Engineer: The target is a response regulator receiver protein from Desulfovibrionaceae: MRILVVDDEQMVRENLVDYLEDEGLDVISVGSAEEALKLMKTEKADIAIVDMRLPVMHGNDLIIHLKAQHPDMDFIIHTGSVDYAVPPDVKAYGISSDNVLLKPVADMDLFIQKIRTLFGNKYDI

The starting design is a minibinder of 74 residues: SREAKEEIKRRFSELLELLRESKGADPEERERILEYLEREVEEVLREFPEDMTPTTRWLFGYMLSQVRRRRRER

Backbone model:
């Protein structure tokens, strides 16, 4: 299983990558939506953890683009916006408030729990 | 200041790399790395109080808790 992390805040991104790798996951990470789209033309990931407040392209738009190119990809929304609501065009892909983790995530195990839920829906483990 | 925030980012990356390296070190070297890490993280938290966002402070606090836990395990 491979995880894509998209977050423009270097320290947040690095900490999350270290945590996920320590849990035994294969992780790739980028600092922008544009880099994510470029990378995903040639790479595969099962789950993307996406920051909503990315420079230039909002995380909602990134999810729509990635889902169009990678229909089987699942998403975890990682946002500091306490008032974030999943818009209808993202909900159409089956992404709901259950996919949202608010920054700061006080218990990092919530990432693994969410990943297992999404992965178990695809590959019963 | 901008310079302090860039220094904080650089320090975070360096300390995180050392933490990752400690996981593969023999027990004596690991303890030396963890002791150094604990001291340095505490110093960063003390040295830059006005230049840290709540997120940055949480990240260093999380690293410190990981270091302290691993020191107790050995």
């Amino acid at each position: 299983m491979r995880i894509l992390v998209v977050d423009d805040e270097q320290m947040v991104r690095e900490n999350l990558v270290d945590y996920l790798e320590d849990e035994g996951l294969d992780v790739i990470s980028v600092g922008s939506a544009e880099e994510a789209l470029k990378l995903m033309k040639t790479e595969k990931a099962d789950i993307a953890i996406v920051d909503m407040r990315l420079p230039v392209m909002h995380g909602n738009d990134l999810i729509i683009h990635l889902k169009a190119q990678h229909p089987d990809m699942d998403f975890i929304i990682h946002t500091g916006s306490v008032d974030y609501a999943v818009p209808p065009d993202v909900k159409a892909y089956g992404i709901s408030s259950d996919n949202v983790l608010l920054k700061p995530v006080a218990d990092m195990d919530l990432f693994i729990q969410k990943i297992r839920t999404l992965f178990g829906n695809k590959y019963d483990i | 200041s901008r310079e302090a925030k860039e220094e904080i980012k650089r320090r975070f990356s360096e300390l995180l790399e050392l933490l990752r390296e400690s996981k593969g070190a023999d027990p004596e070297e690991r303890e030396r790395i963890l002791e150094y890490l604990e001291r340095e993280v505490e110093e960063v938290l003390r040295e830059f109080p006005e230049d840290m966002t709540p997120t940055t402070r949480w990240l260093f606090g999380y690293m410190l808790s990981q270091v302290r836990r691993r020191r107790r395990e050995r």

How does it sit on the target?

Analyst: It uses its first and third helices. On helix 1, K9 rests against target M11, F12 against target M11 and N15, and L16 against target E14 and D18. Binder S13 hydrogen-bonds to target Q10 and E14. Binder R20 forms salt bridges with target D18 and E21, and K23 with target D18 and D22.

On helix 3, T56 meets target M11, L59 covers target M11, V12 and N15, and R70 pairs with target D22. Binder W58 lies against the target's loop residues P104 and A106 and its helical M108, while Y62 touches target N15 and M108.

Structures and outcomes alike are computed predictions here, with no assay behind them.

Engineer: Each trial is compared with the incumbent, the best design so far. Does binder mutation Y62F help, hurt or make no difference?

Analyst: It hurts predicted binding badly. Phenylalanine keeps the ring that lies against target N15 and M108 and drops only the hydroxyl, yet the binder can no longer be placed reliably. The contacts don't explain so large a loss.

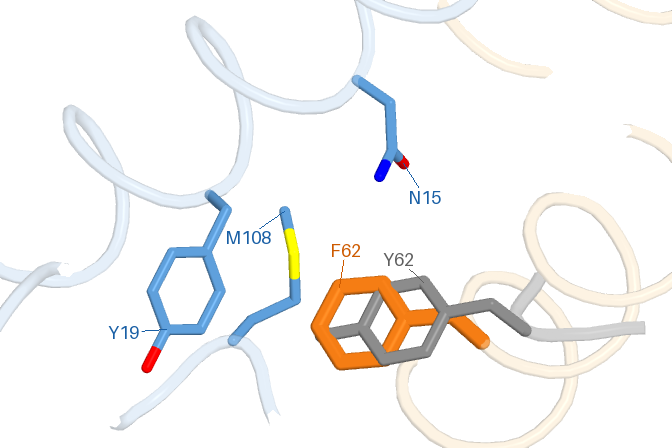
Binder Y62F beside target N15, Y19 and M108, with the old side chain gray, the new one orange and target residues blue. In every panel, a dashed line is a polar contact in that particular model; the text goes by what most predictions agree on, which may be fewer bonds.

Engineer: What is the expected outcome of L16Q?

Analyst: Probably much weaker binding. Leucine rests against E14 and D18 on the target's helix, and with glutamine no convincing complex emerges. Although those target residues are acidic, their carbon stems may suit a nonpolar neighbor better than an amide.

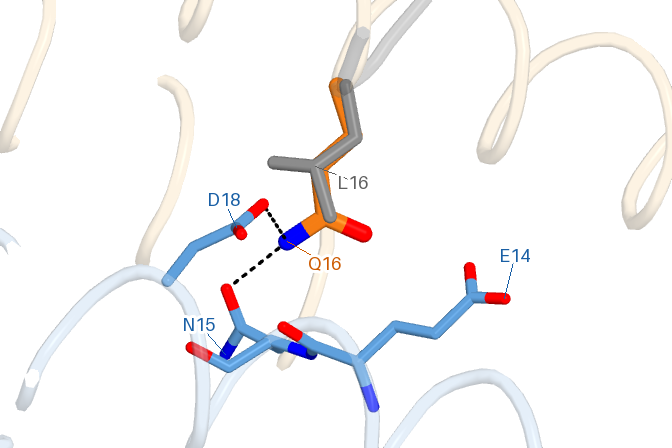
Binder L16Q with target E14, N15 and D18.

Engineer: I only have budget for variants that improve binding. Does F12L qualify?

Analyst: It doesn't; predicted binding falls sharply. The binder's ring spans target M11 and N15, whereas leucine leaves the docking uncertain. Both are hydrophobic, so the ring's size and flat face probably matter.

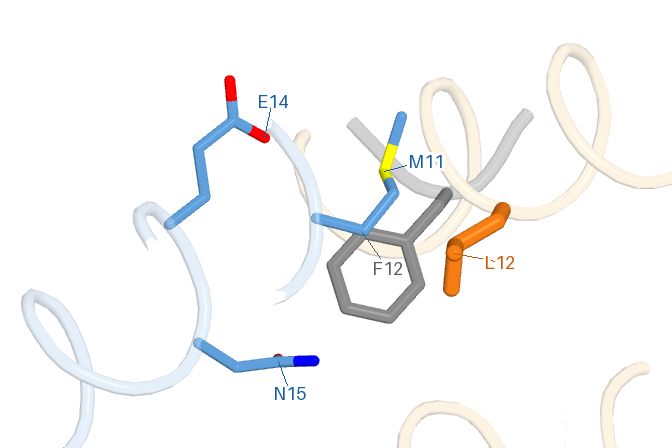
Binder F12L with target M11, E14 and N15.

Engineer: Is the effect of Q66R on affinity positive, negative or null?

Analyst: Positive, as modelled. Glutamine at this helix 3 position has no lasting contact, while arginine forms salt bridges with target D18 and D22. Binder K23 gives up its bridge to target D18, but a long, positive side chain reaching both acids seems worth the exchange. This variant becomes the incumbent.

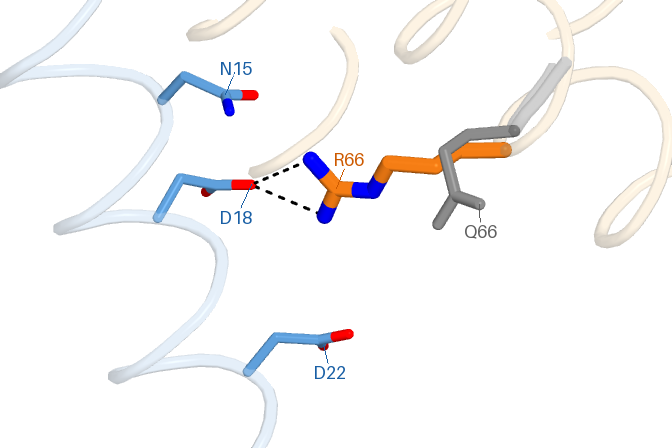
Binder Q66R with target N15, D18 and D22.

Engineer: How do you rate T56A, W58F and Y62F together?

Analyst: They are predicted to help. All lie on helix 3. Binder A56 keeps threonine's contact with target M11. At position 58, the incumbent's tryptophan touches target A106 and M108, while phenylalanine touches P104 and A106. Binder F62 retains target N15 and M108 and adds Y19, and the unchanged binder F60 now reaches target M11.

Smaller side chains may let the helix settle closer, but no single mutation can take the credit. Y62F alone is very damaging in the starting design, so its effect appears to depend on its neighbors. All three join Q66R in the incumbent.

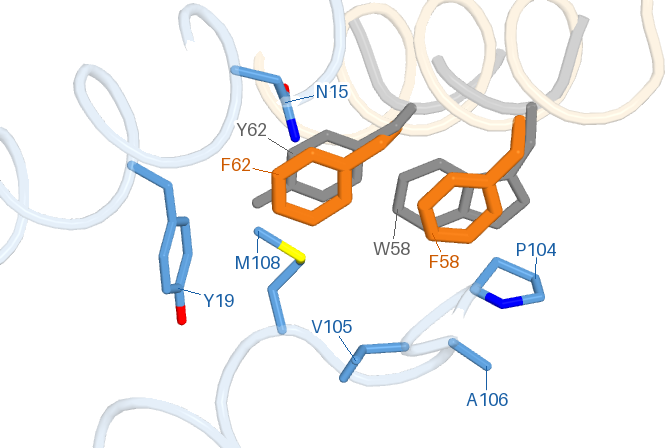
Binder W58F and Y62F with target N15, Y19, P104, V105, A106 and M108.

Engineer: What should I expect from I8W, L19N and R66P?

Analyst: Probably greatly diminished binding. In the incumbent's helix 1, I8 touches target M11 and L19 grazes target D18, while R66 on helix 3 bridges target D18 and D22. The variant has no dependable placement. Tryptophan's bulk, asparagine's polarity and proline's disruption of a helix could each contribute, and this trial cannot separate them.

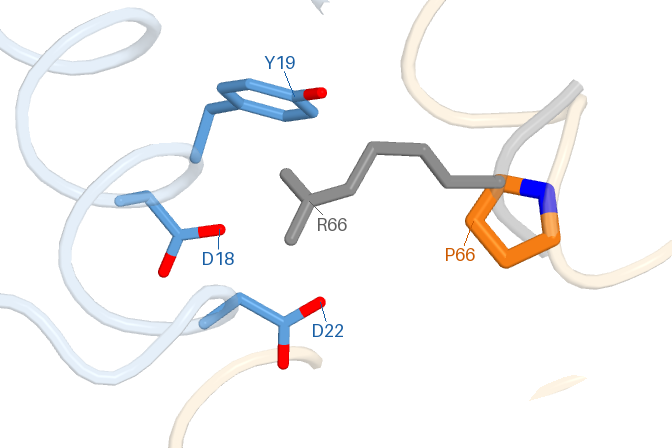
Binder R66P with target D18, Y19 and D22, the variant laid onto the earlier design's pose.

Engineer: Does F62M earn a place in the budget?

Analyst: No; computed binding drops steeply. The binder's phenylalanine touches target N15, Y19 and M108, and methionine keeps only M108. A flexible chain apparently cannot cover that spread of residues as a broad ring does.

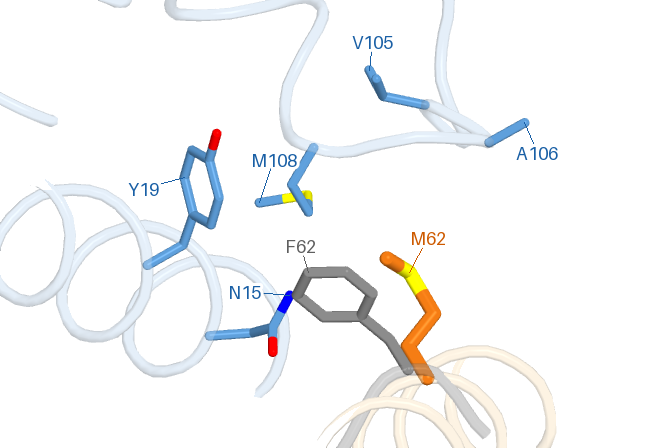
Binder F62M with target N15, Y19, V105, A106 and M108.

Engineer: Is F58M positive, negative or null for affinity?

Analyst: Negative, in the prediction. Methionine keeps the ring's contact with target P104 but loses A106. Meanwhile, binder F62 picks up target A106 and lets go of Y19. The ring at 58 may therefore both cover the target's loop and help position its neighbor.

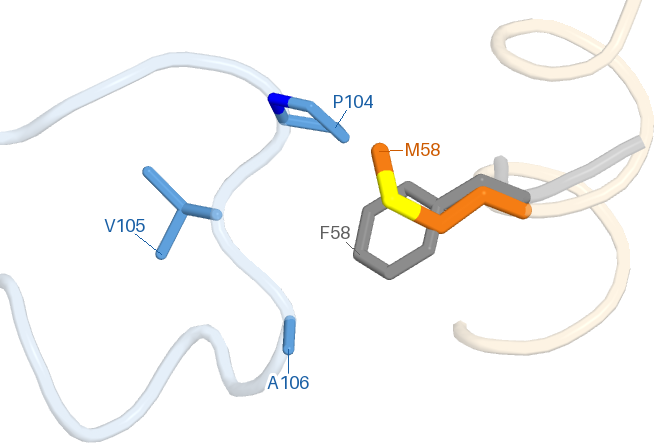
Binder F58M with target P104, V105 and A106.

Engineer: Rate R66P on its own: helpful, harmful or neutral?

Analyst: Severely harmful to predicted binding. The side chain that bridges target D18 and D22 is gone, and no reliable complex appears. Proline also lacks the backbone hydrogen needed for helical hydrogen bonding, so it may distort helix 3. This mutation is enough for a large loss without I8W or L19N.

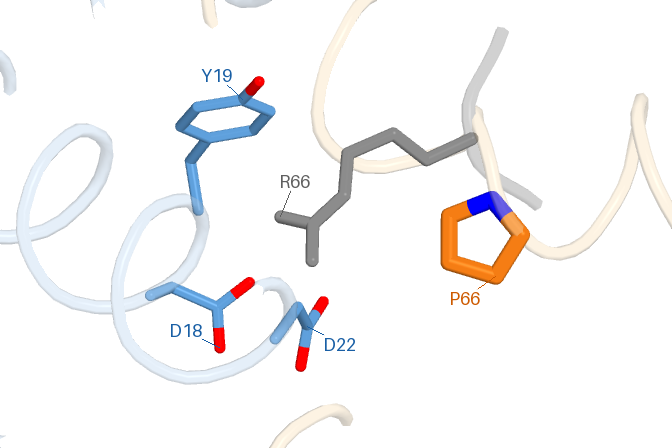
Binder R66P with target D18, Y19 and D22.

Engineer: What is the likely outcome of K9R, F60V and R66Q?

Analyst: Binding is expected to be far weaker. Binder K9 and F60 both touch target M11 in the incumbent, and R66 pairs with target D18 and D22. With these mutations, the binder's position becomes uncertain. Arginine keeps the charge at 9, valine shortens the reach at 60, and glutamine removes the charge at 66. Undoing Q66R plausibly contributes, though its share is unknown.

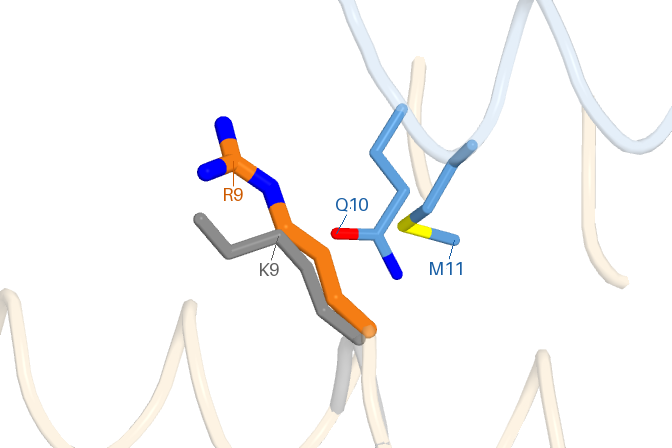
Binder K9R with target Q10 and M11, the variant superimposed on the earlier design's pose.

Engineer: Does K9H qualify as an improvement?

Analyst: It doesn't; predicted binding goes down. Histidine touches target M11 just as lysine does, so the contacts offer no clear reason. Lysine's flexibility or more dependable positive charge might suit this part of helix 1 better.

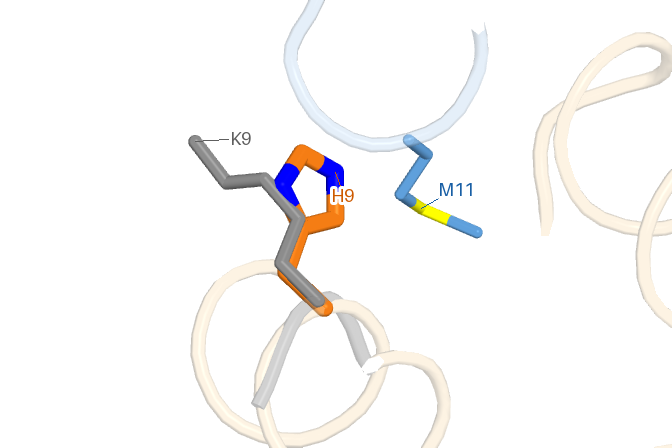
Binder K9H with target M11.

Engineer: Which way, if any, do R20N, F58V and R66H move affinity?

Analyst: The computed effect is strongly negative. In the incumbent, R20 bridges target D18 and E21, F58 covers target P104 and A106, and R66 bridges target D18 and D22. The variant finds no trustworthy docking. It probably suffers from losing both positive charge and aromatic surface, but the mutations cannot be judged separately here.

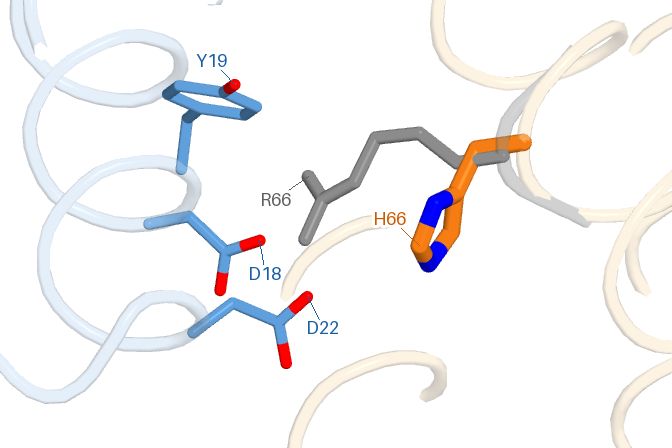
Binder R66H with target D18, Y19 and D22, the variant laid onto the earlier design's pose.

Engineer: Does T55M help, hurt or leave things level?

Analyst: It helps, by prediction. Threonine at this helix 3 position only brushes target V12. Methionine sits against V12 and extends to the target's loop residues K103 and P104. Its longer nonpolar chain likely suits the valine, the proline ring and the carbon stem of the lysine. T55M enters the incumbent.

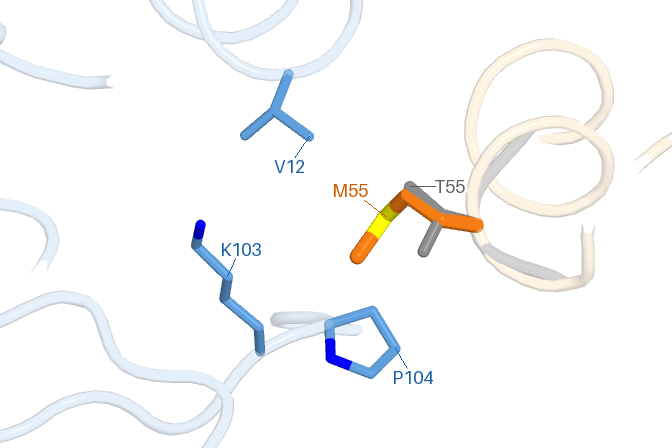
Binder T55M with target V12, K103 and P104.

Engineer: What do you expect from V44T, P49A and E73Q?

Analyst: Predicted binding is about unchanged. These binder positions lie in helix 2, a loop and helix 3, respectively, and none holds a contact with the target before or after. That probably explains the flat result, and the incumbent stays.

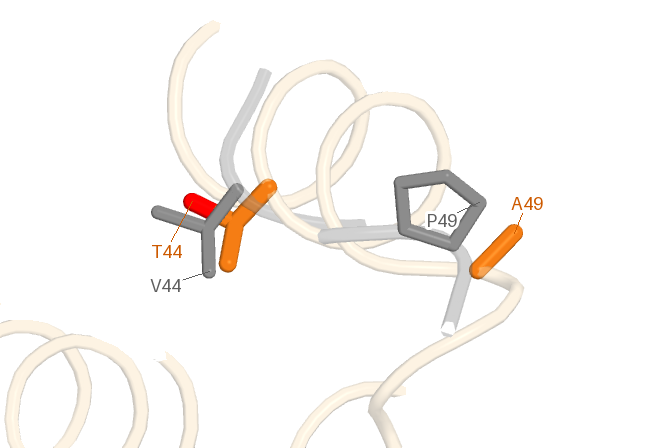
Binder V44T and P49A, with no target residue near enough to be drawn.

Engineer: Would R66P merit the budget in the incumbent that carries M55?

Analyst: No; modelled binding falls a long way. Replacing the arginine that pairs with target D18 and D22 again leaves no credible placement. The added packing from binder M55 evidently cannot offset the lost charge and likely helix distortion.

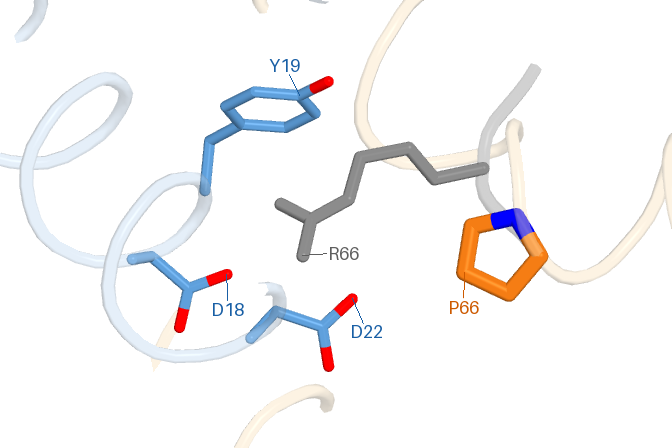
Binder R66P with target D18, Y19 and D22, the variant superimposed on the earlier design's pose.

Engineer: Is the effect of R20K positive, negative or null?

Analyst: Essentially null, as predicted. Arginine forms salt bridges from helix 1 to target D18 and E21, while lysine only skims them. Those particular bridges seem dispensable, perhaps because a positive charge remains nearby. The incumbent keeps R20.

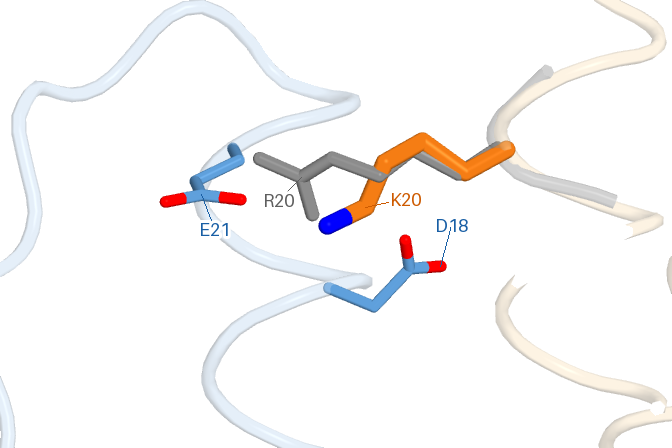
Binder R20K with target D18 and E21.

Engineer: Which design is best overall?

Analyst: The one carrying T55M, T56A, W58F, Y62F and Q66R. It is predicted to bind far better than the start, with a confidently modelled interface. Its sequence is: SREAKEEIKRRFSELLELLRESKGADPEERERILEYLEREVEEVLREFPEDMTPMARFLFGFMLSRVRRRRRER

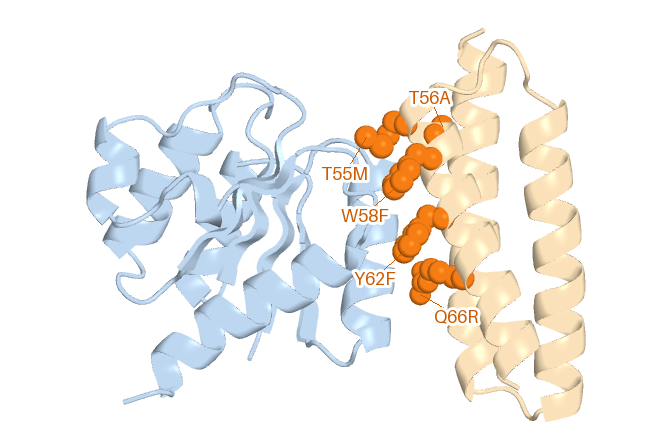
The whole final complex, with the target pale blue, the binder pale orange and side chains that differ from the start as orange spheres.

Engineer: So what does this target want from a binder?

Analyst: The predictions favor nonpolar cover around target M11, V12 and N15, supplied by binder I8, F12, A56, L59 and F60. On helix 1, they prefer phenylalanine to leucine at 12, leucine to glutamine at 16, and lysine to histidine at 9. Binder S13 supplies hydrogen bonds to target Q10 and E14, though no trial tests it.

Toward the target's loop, they favor a long nonpolar side chain at binder 55 and phenylalanine at 58. A ring at binder 62 spans target N15, Y19 and M108, with phenylalanine supported only alongside binder A56, F58 and R66.

Opposite the target's acidic D18, E21 and D22, they favor positive charge, most clearly arginine at binder 66, accompanied by K23, R70 and either arginine or lysine at 20. They argue against proline at binder 66, against removing its charge, and against trading the rings at 58 or 62 for methionine.